Improving a nanobody against a flavin-type oxidoreductase domain, one variant at a time

The surface covered by this binder is a greasy patch with a charged rim. Isoleucines, a leucine and two aromatic residues near the end of the target chain form the patch, while aspartates and a lysine line the edge. The target is an oxidoreductase FAD/NAD(P)-binding domain-containing protein from Pentapetalae, and the binder is a nanobody, a single antibody domain that reaches its target mainly through three loops, CDR1, CDR2 and CDR3. The structures and the binding outcomes below were all predicted by computation, not measured. Residues are numbered sequentially along each chain shown.

Target sequence: MKKHIGMIAGGTGITPMLQIIEAILKNPDDSTQVSLIYANVSPDDILLKQKLDVLAASHPNLKIFYTVDNPSKNWMGGTGYISKDMVVKGLPGPSDDSLILVCGPPGMMKHISGDKAKDRSQGELTGLLKELGFTEEMVYKF

Starting binder sequence: QVQLVESGGGLVQVGGSLRLSCVVSGSDFSSYIMGWYRQAPGKRREMVADIFADVAKQYAGSVKGRFTISRDNAKKTSYLQMNNVKPEDTGVYYCRLLRGRAYWGQGTQVTVSS

The two are predicted to dock like this:
Amino acid sequence: MKKHIGMIAGGTGITPMLQIIEAILKNPDDSTQVSLIYANVSPDDILLKQKLDVLAASHPNLKIFYTVDNPSKNWMGGTGYISKDMVVKGLPGPSDDSLILVCGPPGMMKHISGDKAKDRSQGELTGLLKELGFTEEMVYKF
Amino acid sequence: QVQLVESGGGLVQVGGSLRLSCVVSGSDFSSYIMGWYRQAPGKRREMVADIFADVAKQYAGSVKGRFTISRDNAKKTSYLQMNNVKPEDTGVYYCRLLRGRAYWGQGTQVTVSS
């Protein structure tokens, strides 16, 4: 019964994700599994990529998948908007032991989970995560 | 079994301060989102603050700058420091732990009086 945190970030939405990743990884007693999908326009736009790659290489409980709209010639990650297939392959499925964190531009938020409500509450779960069977309690929007 | 027990509620004067505590019993604590929510009479339960680890904090706009959420992982405790309280802060305050499902405490009453 290992806790698994899935993360979906776009652009500067990586900031709260990295804070959480580092907090988990610096605690050797914390065996939480972390899977991140990080979407950007191009490979050059990926903030903190070198740091993220080093963390993933040195910590087996961290897995990262990058997707970009405009790949370079040698790009080996995903291409395009985050799809259902990417989520199914890259993140934990719905369960009482998994939590999906989402932070990114408004378009990504609408596509993935729906926006936060205007009063800063989590708002209704919609979009790709709802279609995949996640419930509102399984998804946290930053 | 995960259980959450709030304490520290009570009567507080407008402009005053109050500190709420939530002790979590059960297995894990460190990688959960802890939060404080409140419900005023005739209103829906609303988020007040959330914290992940000791770093990623979010606040409702109505309490930002006045309330501070914190946690002590060694004591499995979440805190809500309420400063400069206002009448609209009156309500039942619930501790919440989120881990793919939500766990809730029974709530503690906070009443702001002039």
């Amino acid at each position: 019964m290992k806790k698994h945190i899935g993360m979906i970030a776009g652009g500067t939405g990586i900031t709260p994700m990295l804070q959480i990743i580092e907090a988990i990884l610096k605690n050797p007693d914390d065996s939480t599994q972390v899977s991140l999908i990080y979407a950007n326009v191009s490979p050059d736009d990926i903030l903190l990529k070198q740091k993220l790659d080093v963390l993933a290489a040195s910590h087996p409980n961290l897995k990262i998948f990058y997707t970009v709209d405009n790949p370079s010639k040698n790009w080996m990650g995903g291409t395009g908007y985050i799809s259902k297939d990417m989520v199914v392959k890259g993140l934990p499925g719905p369960s009482d032991d998994s939590l999906i964190l989402v932070c990114g531009p408004p378009g990504m938020m609408k596509h993935i989970s729906g926006d936060k409500a205007k009063d800063r509450s989590q708002g209704e779960l919609t979009g790709l995560l709802k279609e995949l069977g996640f419930t509102e309690e399984m998804v946290y929007k930053f | 079994q995960v259980q959450l027990v709030e304490s520290g509620g009570g009567l507080v004067q407008v402009g005053g301060s109050l500190r709420l505590s939530c002790v979590v019993s059960g297995s894990d604590f460190s990688s959960y989102i802890m939060g404080w929510y409140r419900q005023a009479p005739g209103k829906r339960r609303e988020m007040v603050a959330d914290i992940f680890a000791d770093v990623a904090k979010q606040y409702a706009g109505s309490v930002k700058g006045r309330f501070t959420i914190s946690r002590d992982n060694a004591k499995k405790t979440s805190y809500l420091q309420m400063n400069n309280v206002k009448p609209e802060d009156t309500g039942v305050y619930y501790c919440r732990l989120l881990r793919g499902r939500a766990y809730w405490g029974q709530g503690t009453q906070v009443t702001v009086s002039s």

In the starting model, binder Phe52 and Ala56 in CDR2 covered target Ile20, and binder Asp50 hydrogen-bonded to target Tyr140. In CDR3, binder Leu98 lay on target Leu99 and Glu137, while binder Arg99 formed a salt bridge with target Asp97. This design was the first template. Each variant was compared with the template of the moment and replaced it only if predicted to bind better.

The first variant paired p.Leu98Phe with p.Arg99Ile, both in CDR3. Leu98 had covered target Leu99 and Glu137; Arg99 had touched target Lys3 and Asp97, with its salt bridge to the latter. Predicted affinity for the target fell sharply relative to the template, which stayed unchanged. The model settled on no reliable placement, so no new contacts can be read. Perhaps isoleucine, with neither charge nor hydrogen-bonding side chain, suited the polar rim poorly, but the pair cannot be separated.

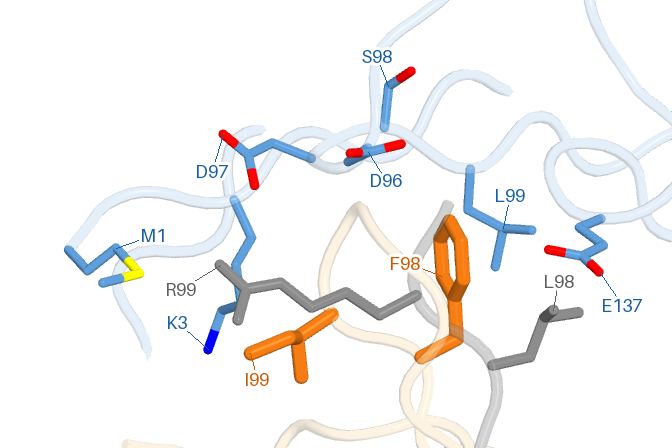
Close-up of p.Leu98Phe and p.Arg99Ile near target Lys3, Asp97, Leu99 and Glu137, with the old side chains gray, the new ones orange and the target's residues blue. Throughout, dashed lines are the polar contacts of just the one model drawn; the text goes by what most predictions agree on, which may be fewer bonds.

The next variant joined p.Tyr32Phe in CDR1 to p.Ala56Val in CDR2. Tyr32 had rested on target Lys3, and Ala56 on target Ile20 and Phe142. Together the mutations were predicted to make the binder stickier toward the target, and both entered the template. Phe32 kept Lys3, while Val56 added target Pro16 and Gln19 to its earlier contacts; binder Gln58 lost its hold on Phe142. The larger greasy side chain at 56 may have helped, though the pair was not split.

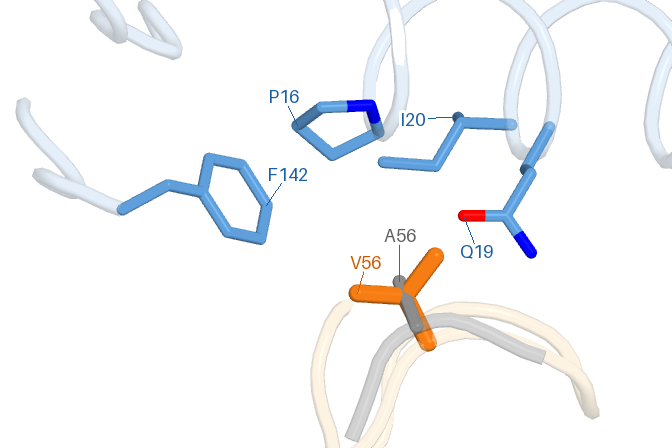
Close-up of p.Ala56Val beside target Pro16, Gln19, Ile20 and Phe142.

Two CDR1 mutations followed: p.Phe32Tyr, restoring the original residue, and p.Ile33Val. Phe32 touched target Lys3, and Ile33 touched target Leu99 and Tyr140. Predicted binding strength seemed about level with the template, which was kept. Tyr32 still lay on Lys3, but the smaller Val33 only grazed Leu99. The contacts do not explain why that loss appeared to cost so little.

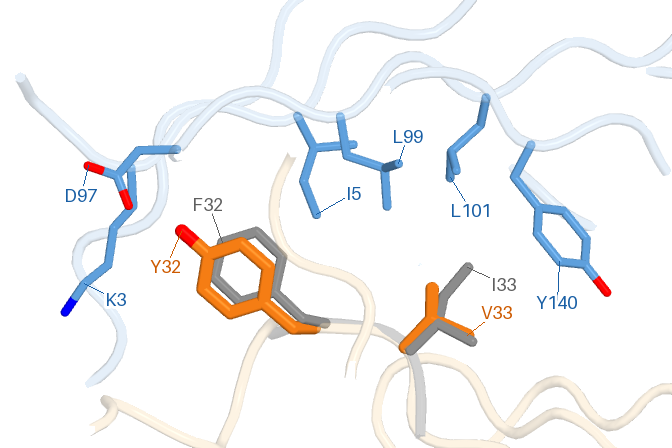
Close-up of p.Phe32Tyr and p.Ile33Val near target Lys3, Leu99 and Tyr140.

Then came p.Phe52Arg in CDR2 with p.Leu98Val in CDR3. In the template, Phe52 sat against target Ile5, Ile20 and Leu101, and Leu98 against target Leu99 and Glu137. Against the template, this variant was predicted to lose on binding by a wide margin, and neither mutation was kept. No dependable arrangement emerged to show new contacts. A charged arginine among greasy residues is a plausible cause, but the shortened residue 98 changed too.

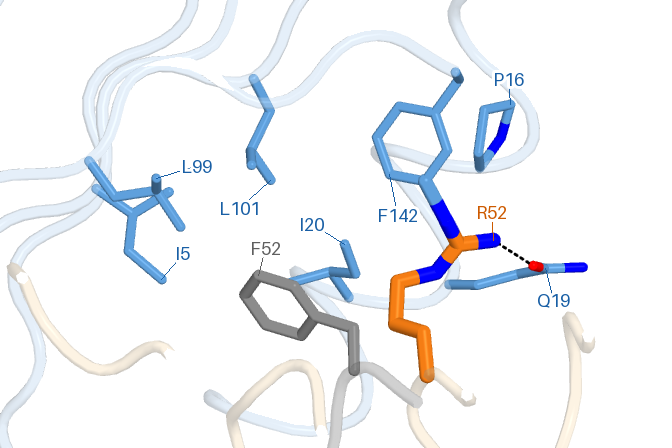
Close-up of p.Phe52Arg near target Ile5, Ile20 and Leu101.

Another variant changed two CDR2 residues, p.Phe52Leu and p.Val56Thr. Phe52 still covered target Ile5, Ile20 and Leu101; Val56 covered Pro16, Gln19, Ile20 and Phe142. Predicted affinity fell far below the template's, which remained in place. Leu52 moved to target Tyr140 and Phe142, and Thr56 retained only a hydrogen bond to Gln19. Binder Ser31 also lost target Thr32. Both new side chains had left Ile20, so weaker greasy contact there may be the reason.

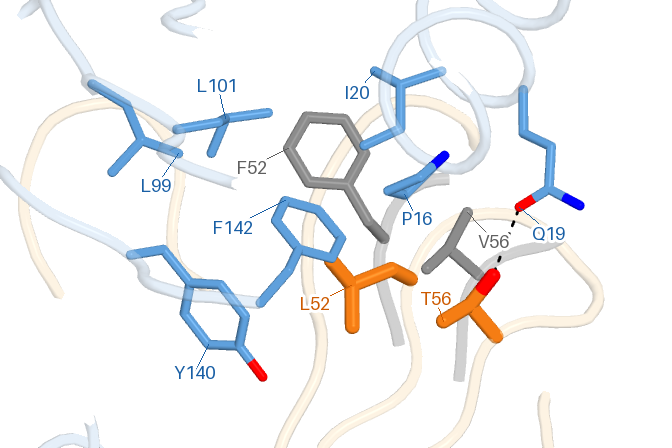
Close-up of p.Phe52Leu and p.Val56Thr near target Gln19, Ile20, Tyr140 and Phe142.

Position 52 was next changed alone, by p.Phe52Ile, starting from the same phenylalanine contacts with target Ile5, Ile20 and Leu101. The mutation was predicted to render the binder stickier toward the target, and Ile52 joined the template. It touched Ile20, Tyr140 and Phe142, while binder Phe32 gained target Leu99 and binder Val55 gained Ile20. A smaller, still greasy side chain that keeps Ile20 appears to suit this patch.

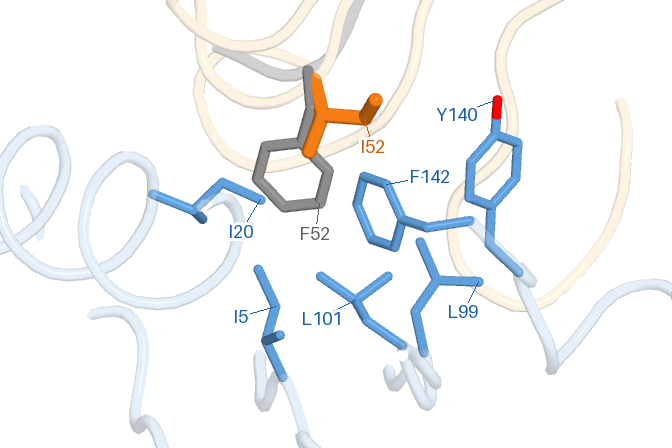
Close-up of p.Phe52Ile near target Ile20, Tyr140 and Phe142.

The following variant carried p.Gln58Tyr, at the edge of CDR2. Gln58 made only glancing contact with target Lys116, Tyr140 and Phe142. Predicted binding strength seemed lower than the template's, so Gln58 stayed. Tyr58 settled against Phe142, but binder Val56 lost that same residue. The bulky ring may simply have displaced a good contact instead of adding one.

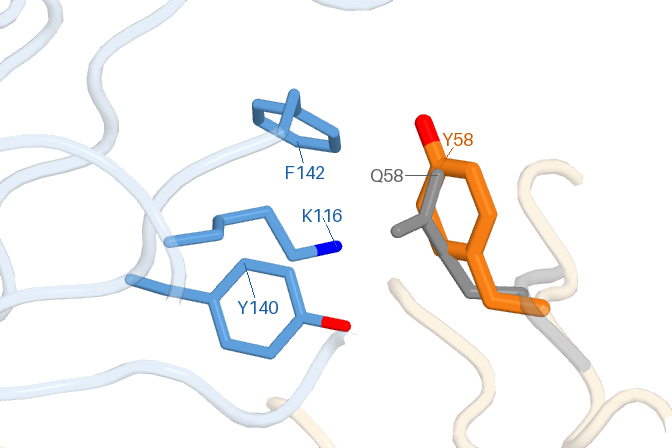
Close-up of p.Gln58Tyr near target Lys116, Tyr140 and Phe142.

Next, p.Asp54Glu in CDR2 was combined with p.Arg101Lys in CDR3. Asp54 had no steady contact with the target, whereas Arg101 lay against target Asp96. Against the template, the variant was predicted to come out about even, and neither mutation was carried forward. Glu54 still made no steady contact, and Lys101 still lay on Asp96. Both changes preserved charge, which may be why so little shifted.

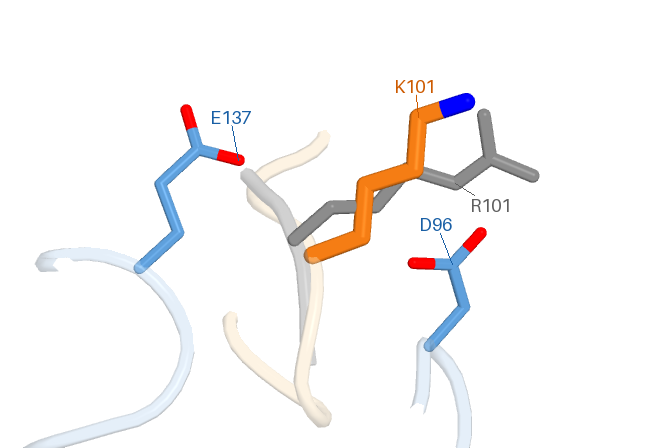
Close-up of p.Arg101Lys near target Asp96 and Glu137.

The same p.Asp54Glu then returned with p.Arg99Thr in CDR3. Asp54 again touched nothing steadily, and Arg99 held its salt bridge with target Asp97. Predicted affinity rose relative to the template, and both mutations were adopted. The side chain of Thr99 hydrogen-bonded to the backbone of target Asp96, and its backbone paired with that of target Ser98. A short polar side chain may fit this edge better than a long charged one, although Glu54 arrived with it.

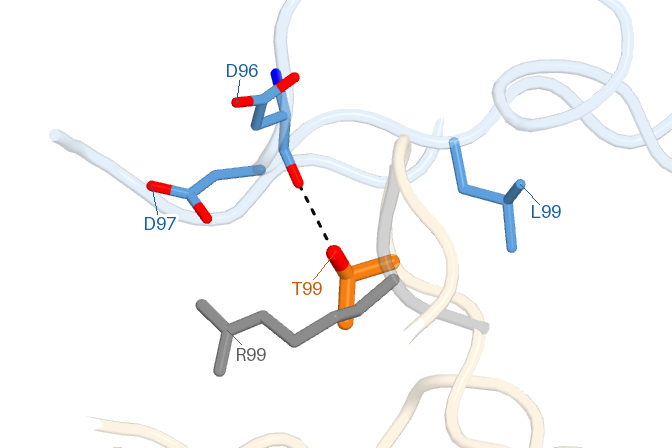
Close-up of p.Arg99Thr near target Asp96, Asp97 and Leu99.

Another pair was p.Asp50Ala in CDR2 and p.Gly100Ser in CDR3. Asp50 both hydrogen-bonded to and lay against target Tyr140; Gly100 skimmed several target residues, from Ser95 to Leu99 and at Glu137 and Met138. The model predicted a much less sticky binder, and the template did not change. It offered no trustworthy pose to inspect. Alanine cannot replace the side-chain hydrogen bond to Tyr140, a possible reason, but serine at 100 may have contributed.

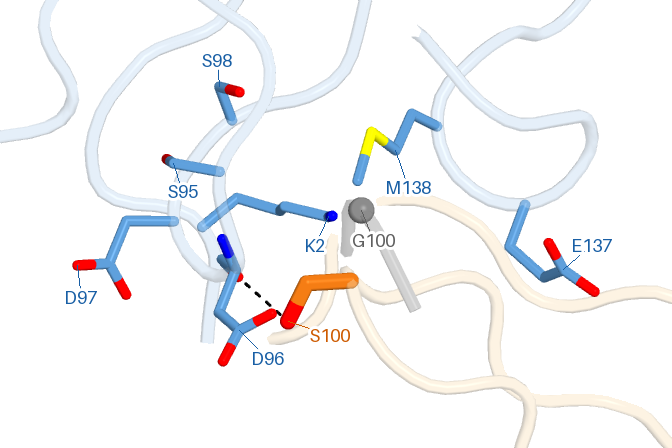
Close-up of p.Gly100Ser near target Ser95, Asp96, Asp97, Ser98, Glu137 and Met138.

The next variant held p.Phe32Val in CDR1 and p.Ile52Asn in CDR2. Phe32 by now reached target Lys3, Ile5, Asp97 and Leu99, while Ile52 covered Ile20, Tyr140 and Phe142. Predicted binding strength seemed far lower than the template's, and both residues were retained. Again, the placement was too uncertain to yield contacts. Polar asparagine would be expected to suit the greasy patch poorly, yet the smaller residue 32 could also matter.

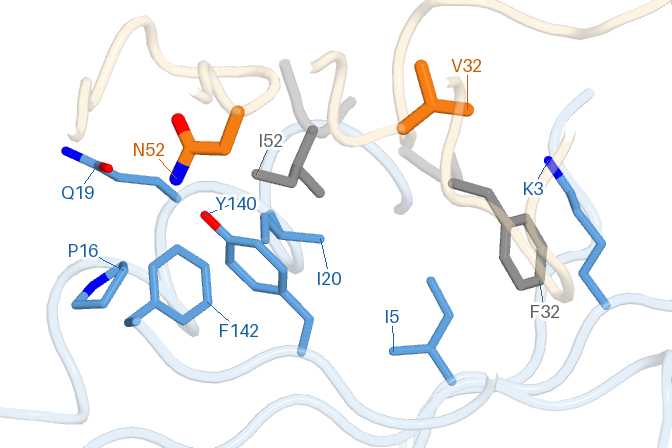
Close-up of p.Phe32Val and p.Ile52Asn near target Lys3, Ile5, Ile20, Tyr140 and Phe142.

Position 50 was then tested alone with p.Asp50Ser. The aspartate's partner was target Tyr140, through both a hydrogen bond and close packing. Against the template, the mutation was predicted to lose heavily on binding, and Asp50 stayed. Ser50 kept the hydrogen bond but not the packing. Binder Gln58 gained a hydrogen bond to Tyr140 and binder Arg101 a salt bridge with target Asp96, while Val55 lost Ile20. The hydrogen bond alone seems not to be enough; the missing charge or bulk may matter.

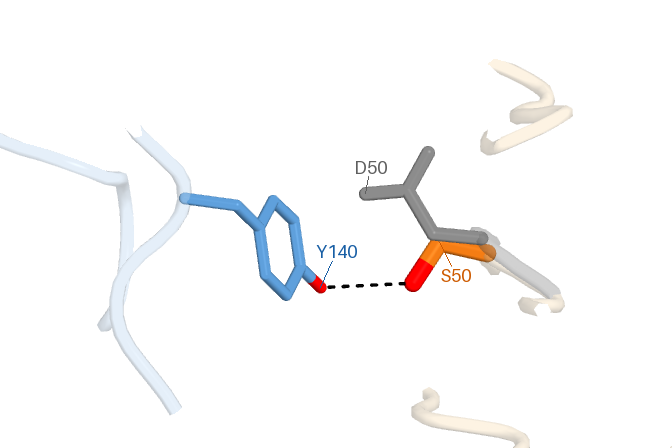
Close-up of p.Asp50Ser beside target Tyr140.

A further variant combined p.Ser31Tyr in CDR1 with p.Gly100Asp in CDR3. Ser31 touched target Ile24 and Thr32 and hydrogen-bonded to Asp30; Gly100 made only light contacts. Predicted affinity dropped far below the template's, which was retained. Tyr31 rested on Asp30 alone. Asp100 met target Asp96 and Asp97, hydrogen-bonding to the latter's backbone, but Thr99 lost both its hydrogen bonds and Val55 lost Ile20. Repulsion between Asp100 and Asp97 is a likely contributor, though not an isolated one.

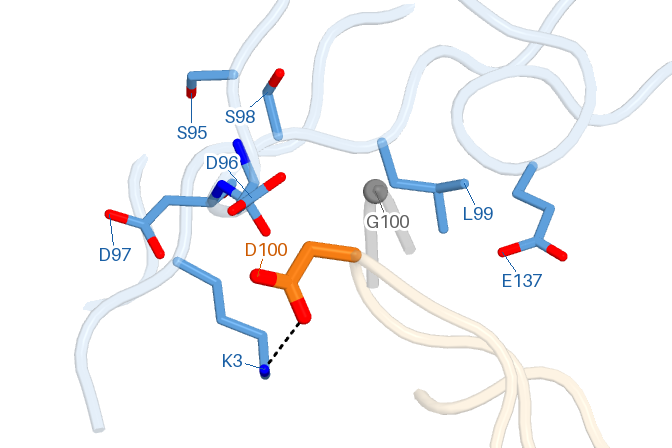
Close-up of p.Gly100Asp near target Asp96, Asp97 and Ser98.

Position 50 changed alone once more, this time by p.Asp50Tyr. The template's Asp50 still hydrogen-bonded to and packed against target Tyr140. The mutation was predicted to leave the binder far less sticky toward the target, so the aspartate was kept. With no convincing pose, its contacts remain unknown. Tyrosine is much bulkier and lacks the acid's charge, either of which could be the problem.

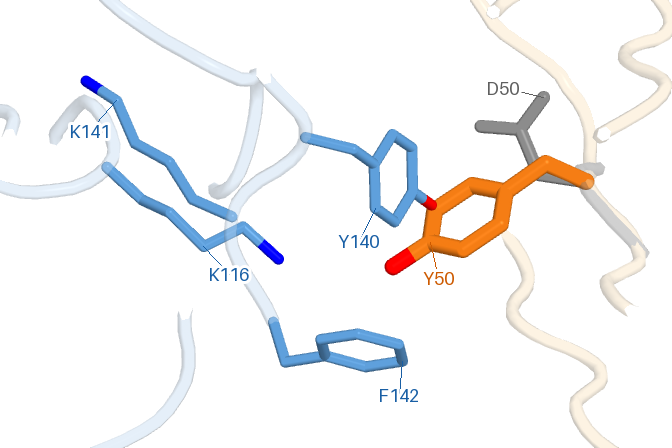
Close-up of p.Asp50Tyr, laid onto the earlier design's pose, near target Lys116, Tyr140, Lys141 and Phe142.

The next variant made the small change p.Ile52Val in CDR2, where Ile52 touched target Ile20, Tyr140 and Phe142. Predicted binding strength seemed about level with the template's, so isoleucine remained. Val52 kept Ile20 and Phe142 but lost Tyr140. Its similar shape and greasy character probably explain the small effect.

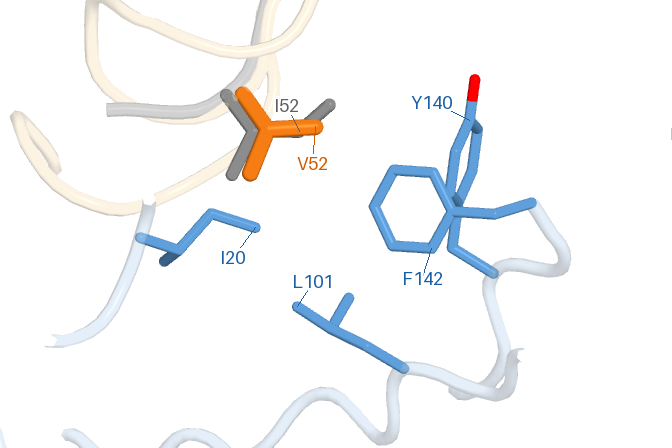
Close-up of p.Ile52Val near target Ile20, Tyr140 and Phe142.

With that, the variants ended. The overall best was the template formed when Glu54 and Thr99 were adopted, carrying Phe32, Ile52, Glu54, Val56 and Thr99. It was predicted to bind far better than the starting design, with a confidently modelled interface.

Final binder sequence: QVQLVESGGGLVQVGGSLRLSCVVSGSDFSSFIMGWYRQAPGKRREMVADIIAEVVKQYAGSVKGRFTISRDNAKKTSYLQMNNVKPEDTGVYYCRLLTGRAYWGQGTQVTVSS

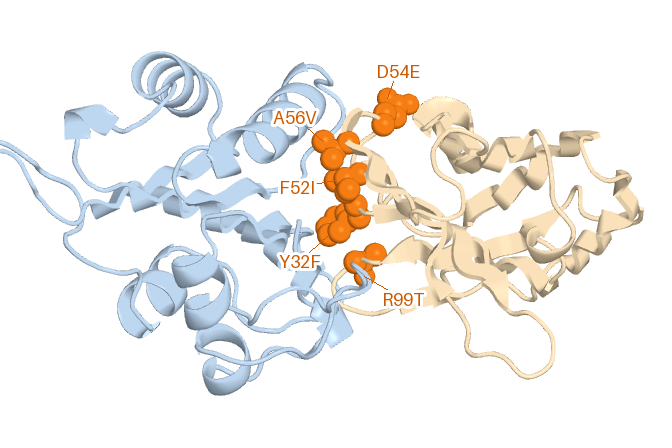
The whole final complex, with the target pale blue, the binder pale orange and the side chains that differ from the start shown as orange spheres.

For this target, the predictions favor a greasy CDR2 centered on target Ile20 and Phe142. At binder position 52, isoleucine was preferred to phenylalanine, and valine did about as well. Arginine, asparagine and leucine there all accompanied poor predictions, but always beside another mutation. Valine suits position 56; threonine did not appear to, with the same caution. Position 50 wants aspartate facing target Tyr140: serine and tyrosine each failed alone in the predictions, and alanine failed in a pair. At position 58, glutamine is favored over bulky tyrosine.

Along the acidic rim, threonine at position 99 looks favorable for its hydrogen bonds to target Asp96 and Ser98, although its gain came together with Glu54. A positive residue at 101, arginine or lysine, fits beside Asp96. Keeping glycine at 100 seems prudent, especially over an added negative charge near Asp97, and so does keeping leucine at 98, though changes at both sites were tested only in pairs. In CDR1, an aromatic residue at 32 suits target Lys3, and position 33 seems to tolerate either isoleucine or valine. Above all, the predictions advise against putting polar or charged groups into the greasy patch, or trading away the aspartate at 50.